User: How does this nanobody sit on its target, a cartilage matrix protein-like protein from oysters (Ostreidae)?

Target: MMTWRPVFGLLVCVCHLAVSHGNDIQNKQCSHPMDIVFVLDGSESVTHQNFNKVKKFTTDIVDQFNIGFKDVRIGVIEFSTFIGTVIELGQVNNPSLLNFLISNISMSNVGTGTHKALKRMRDMFRERGRPEVPYIAVVITDGLSVSPYLTKEEARRVHQAGVVVFAVGIEGDKTFQTELEYISSSKDQALRVSDFDALPVNLSLSICSIAAPSSTPSTTVLTSSIIPDRIEN

Starting design: EVQLLESGGGLVQPGGSLRLSCAASGRTGSIVLMAWFRQAPGKERELVSEILPNGTTKYADSVKGRFTISRDNSKNTLYLQMNSLKPEDTAVYYCNANTWDEGEYVEYWGQGTLVTVSS

Co-folded model of the target and the binder:
Amino acid sequence: MMTWRPVFGLLVCVCHLAVSHGNDIQNKQCSHPMDIVFVLDGSESVTHQNFNKVKKFTTDIVDQFNIGFKDVRIGVIEFSTFIGTVIELGQVNNPSLLNFLISNISMSNVGTGTHKALKRMRDMFRERGRPEVPYIAVVITDGLSVSPYLTKEEARRVHQAGVVVFAVGIEGDKTFQTELEYISSSKDQALRVSDFDALPVNLSLSICSIAAPSSTPSTTVLTSSIIPDRIEN
Amino acid sequence: EVQLLESGGGLVQPGGSLRLSCAASGRTGSIVLMAWFRQAPGKERELVSEILPNGTTKYADSVKGRFTISRDNSKNTLYLQMNSLKPEDTAVYYCNANTWDEGEYVEYWGQGTLVTVSS
């Protein structure tokens, strides 16, 4: 029972609980239930070499999670001018098959219709998302969308739908930080990749912490008097 | 579409061996996963083993070290070598294939073959 005992010291203790979840991820797969959709930029500006790195980055992240019908569910959208390959959220619950399919996604290799991909991802959560789990999107792009205004507007709609968005920038001369910051839920979630080897683990830790059980119900939701309403659990 | 035909089931003594075969026919080029499942009477169907096109395999803990899955791509045939058989291996064994073709994911099942391990 997390009780009301000395408020300031306890707040520091709550921060330590977040660190302990990080240790679990380092040695074991994250198994907190959540829905994750990867949005992969397959436009010509990304290049084939970088798109292969994007696919490996994606499978490295997937490997950090316990994939399953009741655990972590994955969706994947590849896009360029239009939506390309789609693996629907929860469609593939076999982790080995999922990674095989991701590794074999073809690069559509035309324009960068980021706003269409963001809308398709938002629609995927609306149509297939589990209502009781967090929604996370990982958007991997060089930030060179054909319509920055539409990208910004659709990102806003994604955020308003409650999706936590990490924007991962593909390193290169053409990477545009401004669009990454439009797409992400916060500036701290607009990431640039200088080393693909380290980032999958760190990003996976950040994602897993979003789904970590809260130490308390929302602040003092006191629709009840001295006995808080526990029925909601 | 894909059709799967199992063979090789039968009666065997504990400690014995059997080799199951599953011949795949039809549009087999889209197969991205083949697997063996089994179902004992009154129990749920469970995964026994699976194999990906790149040769990656996975086994249920209860059969590791005793069973070997393999695939002959030239014959579109899946095999399960079952060694050191135990009475608890008694079940109907089902061949399973999953196809991925231009974003369409389809699962196919064989009719099953009975394996009985009994003294």

Model: All structures and binding effects here are computed estimates, untested by experiment. Numbering runs sequentially along each chain, without an antibody scheme.

The binder covers target helix residues S96, L97, F100 and L101 and the neighboring loop, Q91 to N94. Its CDR1 and CDR2 loops press hydrophobic side chains against the helix, and its E50 hydrogen-bonds to target N94. CDR3 adds the aromatic W100 and Y105. This design is the current lead.

User: What do V32M, L33I and E50D do together?

Model: Binder V32 touches target L97 and F100, L33 touches L97, and E50 bonds to N94. The design is predicted to bind far worse. It has no reliable pose, and no single substitution can be blamed.

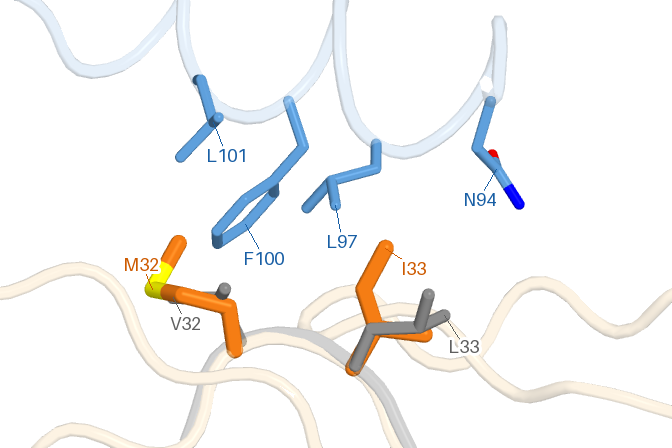
L33I and V32M are shown with old side chains gray, new ones orange, and target N94, L97, F100 and L101 blue. Here and below, any dashes link polar atoms that lie close in one sampled model; only those that persist from model to model count as bonds in the text.

User: And L52Y, W100F and G103Q?

Model: Binder L52 rests on target S96, L97 and F100, W100 meets I87, Q91 and L101, and G103 grazes Q91. This combination is predicted to bind much worse, with a placement too uncertain to explain why.

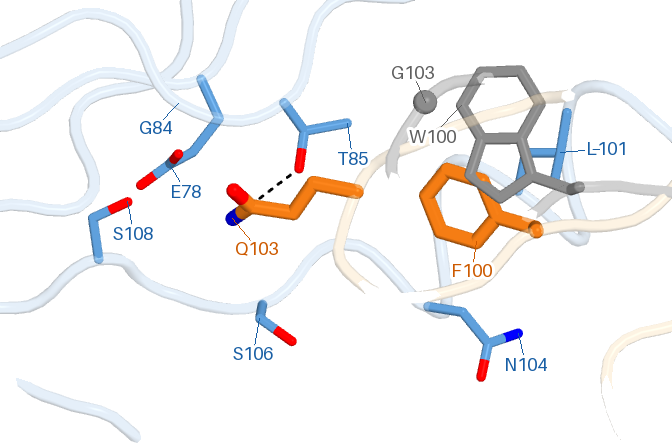
W100F and G103Q are drawn with target residues including T85, L101 and N104.

User: What about V32L, L52F and P53W?

Model: All three original residues touch target F100, and V32 and L52 also meet L97. The result is predicted to bind far worse. No dependable pose emerges; enlarging all three may crowd the helix.

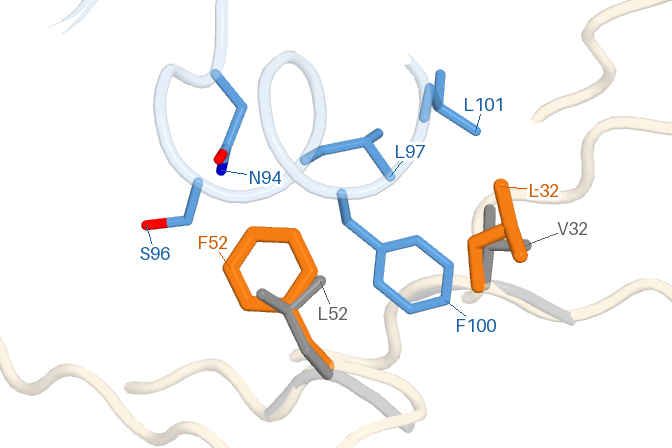
L52F and V32L appear with target S96, L97 and F100.

User: L33Y alone?

Model: Binder L33 lies against target L97. With tyrosine, the nanobody is predicted to bind worse. Y33 keeps that contact and hydrogen-bonds to target N94, but the binder shifts and its L52 leaves target F100, possibly costing more than the bond repays.

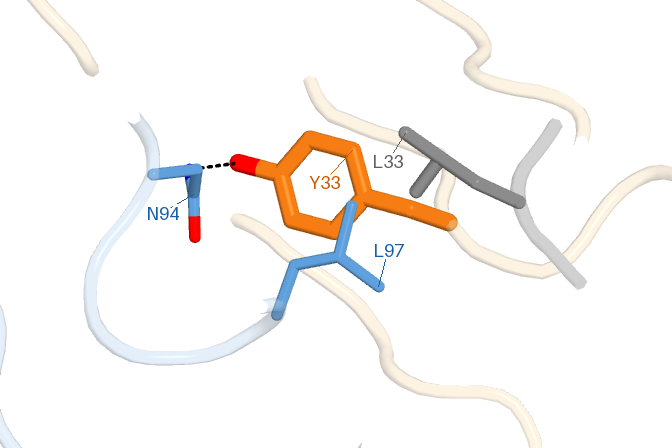
L33Y is shown with target N94 and L97.

User: How about L33Y with V32Y and L52M?

Model: The original residues all surround target L97. This design is predicted to bind much worse and lacks a trustworthy pose. Two tyrosines may be too bulky here.

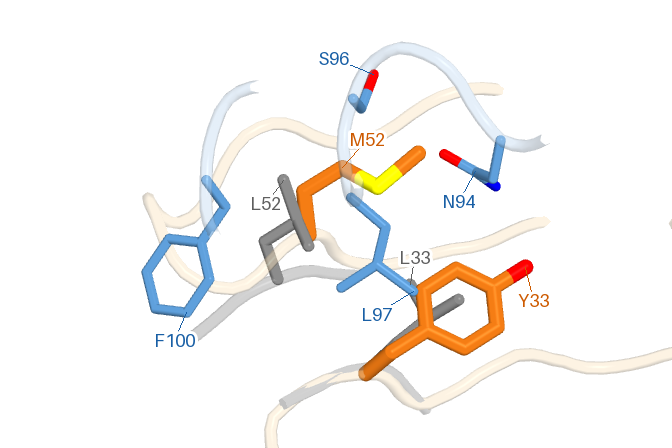
L52M and L33Y appear with target N94, S96, L97 and F100.

User: What happens with P53V and W100F?

Model: Binder P53 touches target F100, while binder W100 spans I87, Q91 and L101. The pair is predicted to bind worse. Valine preserves proline's contact, but the new phenylalanine reaches only target L101, suggesting that the smaller ring is responsible.

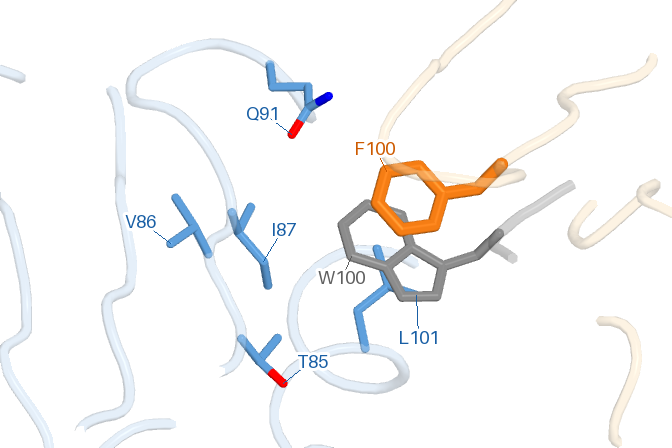
W100F is drawn with target I87, Q91 and L101.

User: And L52K?

Model: Binder L52 covers target S96, L97 and F100. The lysine version is predicted to bind far worse, with no convincing pose. A charge probably suits this largely hydrophobic patch poorly.

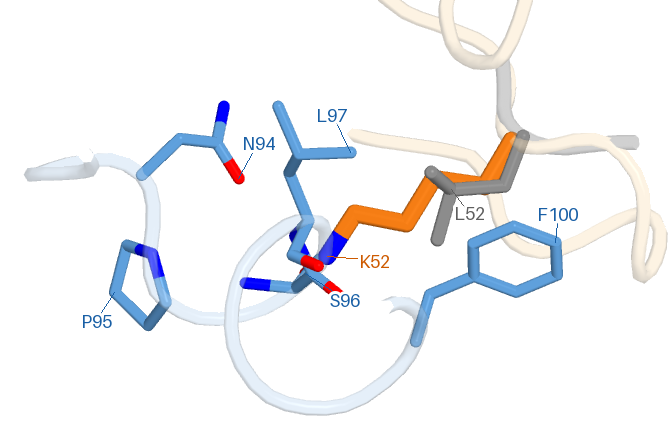
L52K appears with target S96, L97 and F100.

User: What does E50N do?

Model: It replaces the glutamate bonded to target N94. The design is predicted to bind much worse and cannot be placed reliably. Asparagine is shorter and neutral, so reach or charge may matter.

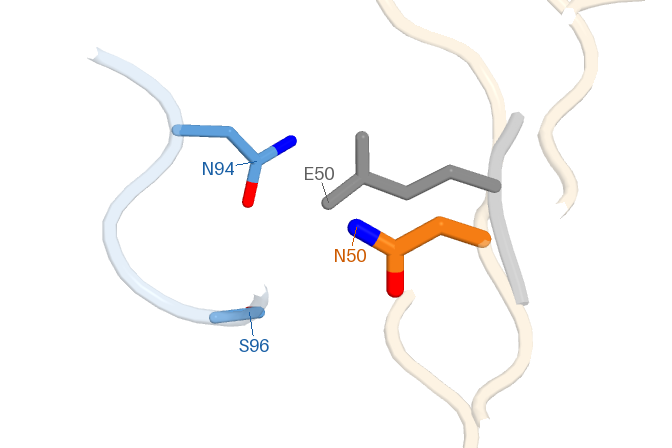
E50N is shown with target N94 and S96.

User: V32L alone?

Model: Binder V32 contacts target L97 and F100. With leucine, the nanobody is predicted to bind better, making this the current lead. The partners are unchanged, but the longer side chain may fit against them more snugly.

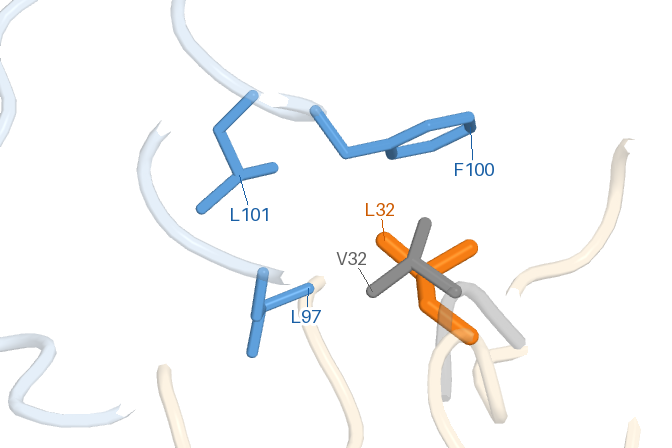
V32L appears with target L97, F100 and L101.

User: What about adding W100I, G103N and V106E?

Model: Binder W100 now touches target I87, Q91, V92 and L101, G103 has a backbone hydrogen bond with Q91, and V106 has no lasting contact. The design is predicted to bind worse.

The bond survives and E106 gains no partner, but I100 only brushes target L101. Binder L32 also loses target F100, and Y105 loses L97. Removing the broad ring is a plausible cause.

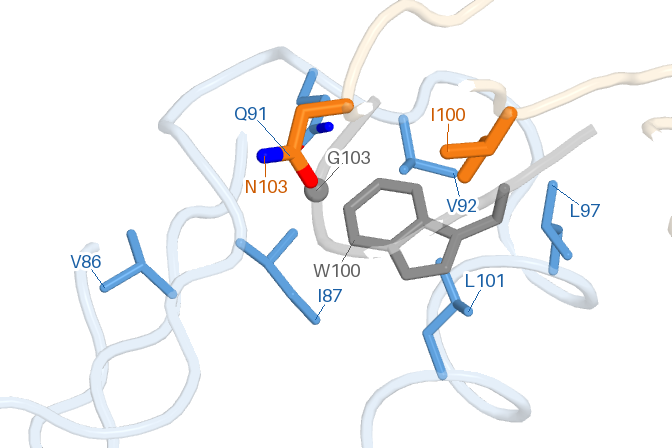
W100I and G103N are drawn with target I87, Q91, V92 and L101.

User: And T56P with N98W?

Model: Binder T56 has no consistent partner, and N98 touches target L97. This pair is predicted to bind better and joins V32L in the current lead.

W98 spreads across target V92, N93, N94 and L97, while P56 stays out of steady contact. The pose moves: binder L33 gains target N94 and Y105 gains L101, but L32 loses F100 and W100 loses I87 and Q91. Tryptophan's coverage of the loop probably helps, although proline could contribute by stiffening CDR2.

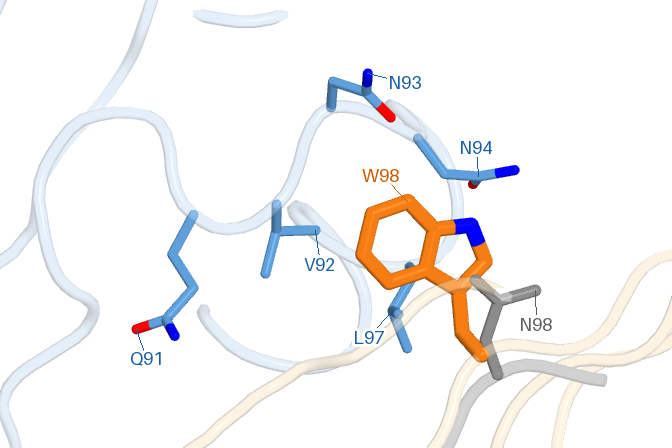
N98W is shown with target V92, N93, N94 and L97.

User: How do P53V, E102G and G103N fare?

Model: Binder P53 meets target F100, G103 skims Q91, and E102 has no stable contact. The design is predicted to bind better, so all three enter the current lead. V53 still meets target F100, and neither G102 nor N103 holds a contact, so the contacts leave the gain unexplained.

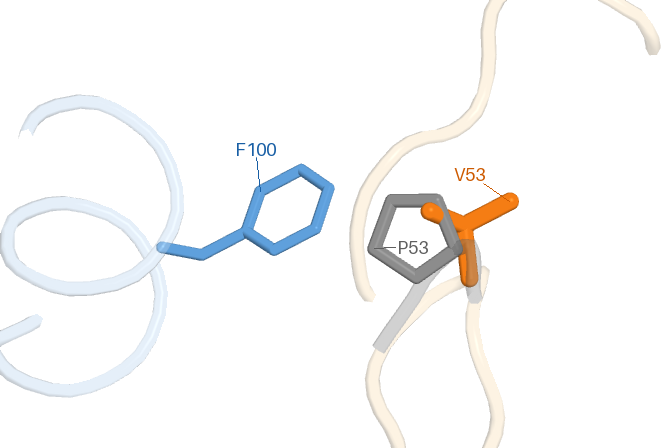
P53V appears with target F100.

User: What about L32I and E50D?

Model: Binder L32 touches target L97, and E50 now hydrogen-bonds to both N94 and S96. This version is predicted to bind worse. Those contacts persist, but the binder moves and its L33 picks up target S96. The shorter aspartate or branched isoleucine may force a less comfortable fit.

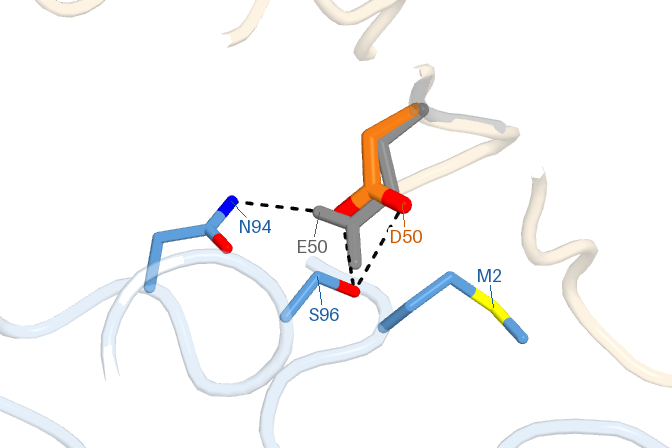
E50D is drawn with target M2, N94 and S96.

User: And E50S?

Model: Binder E50 bonds to target N94 and S96. With serine, the design is predicted to bind far worse. The pose changes and S50 merely grazes S96, probably too short to keep either bond.

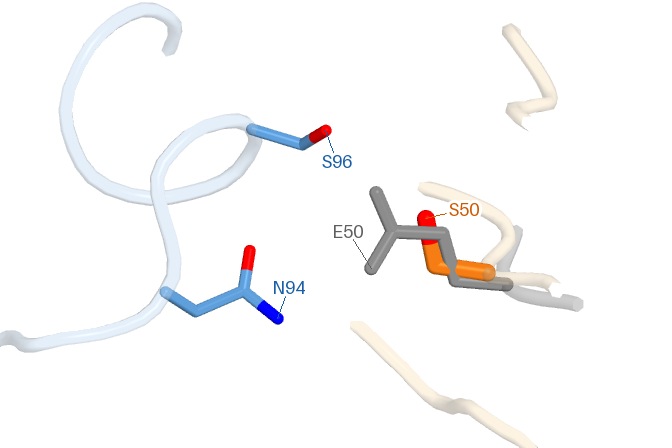
E50S appears with target N94 and S96.

User: What do L33M and Y105F do?

Model: Binder L33 contacts target N94 and L97, while Y105 lies on Q91, V92 and L101. The pair is predicted to bind much worse. Both replacements keep their partners, though binder W98 loses target N94. That hardly explains so large a drop, and neither substitution is isolated.

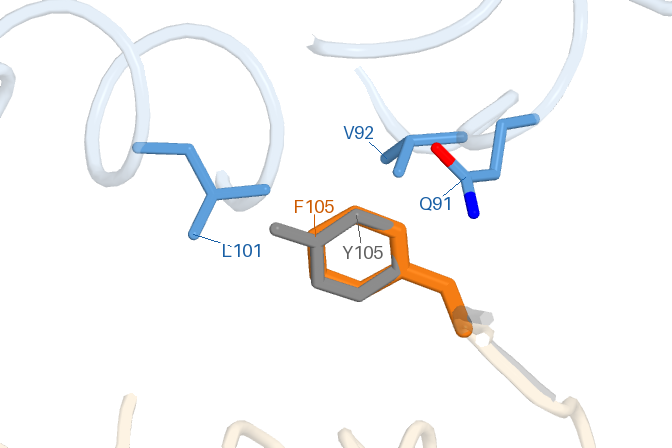
Y105F is shown with target Q91, V92 and L101.

User: How about W98V?

Model: Binder W98 covers target V92, N93, N94 and L97. The valine design is predicted to bind far worse. V98 retains only L97. In the shifted pose, binder L33 loses target N94, while L32 regains F100 and Y105 regains L97. Those gains apparently cannot replace a large ring against the loop.

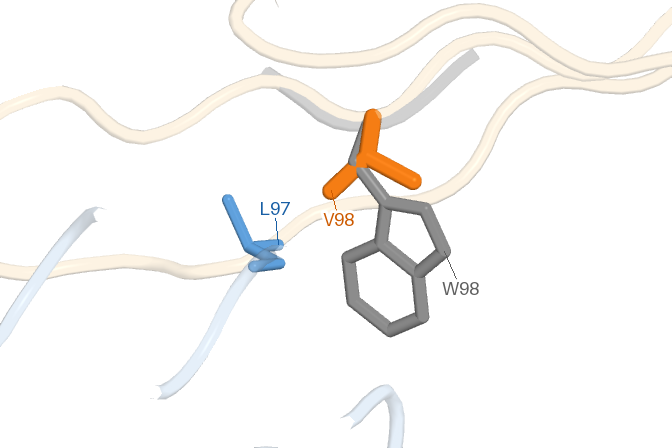
W98V is drawn with target L97.

User: And E50L?

Model: Binder E50 again starts bonded to target N94 and S96. The design is predicted to bind much worse, with no credible pose. Leucine's side chain cannot hydrogen-bond, which is the likely reason.

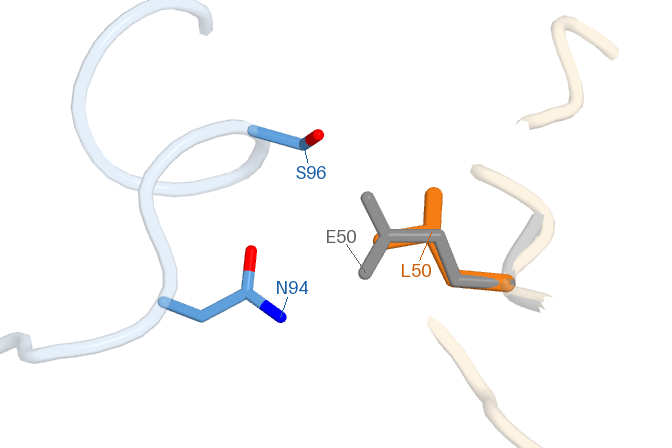
E50L appears with target N94 and S96.

User: Which design is best overall, and what does this target want?

Model: The best carries V32L, P53V, T56P, N98W, E102G and G103N. It is predicted to bind far better than the start, with a confidently modeled interface.

Final design: EVQLLESGGGLVQPGGSLRLSCAASGRTGSILLMAWFRQAPGKERELVSEILVNGPTKYADSVKGRFTISRDNSKNTLYLQMNSLKPEDTAVYYCNAWTWDGNEYVEYWGQGTLVTVSS

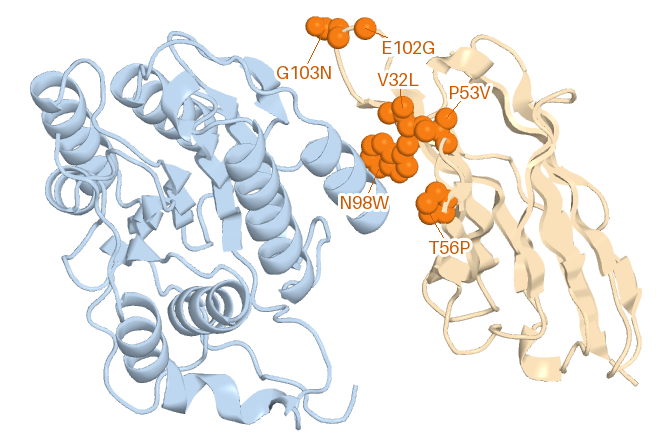
The final complex shows the target in pale blue, the binder in pale orange, and substituted side chains as orange spheres.

The predictions favor moderately sized aliphatic side chains against the helix: binder L32 and L33 on target L97, and L52 and V53 on target F100, which binder N54 also touches. Along the loop they favor large aromatics, with binder W98 over target V92 to N94 and L97, and Y105 on Q91, V92 and L101. At binder position 50 they favor glutamate, which hydrogen-bonds to target N94 and S96.

They argue against shortening or neutralizing binder E50, shrinking W98, and placing lysine at 52 or tyrosine at 33. Keeping binder W100 and Y105 also looks prudent, though that evidence comes only from combined substitutions.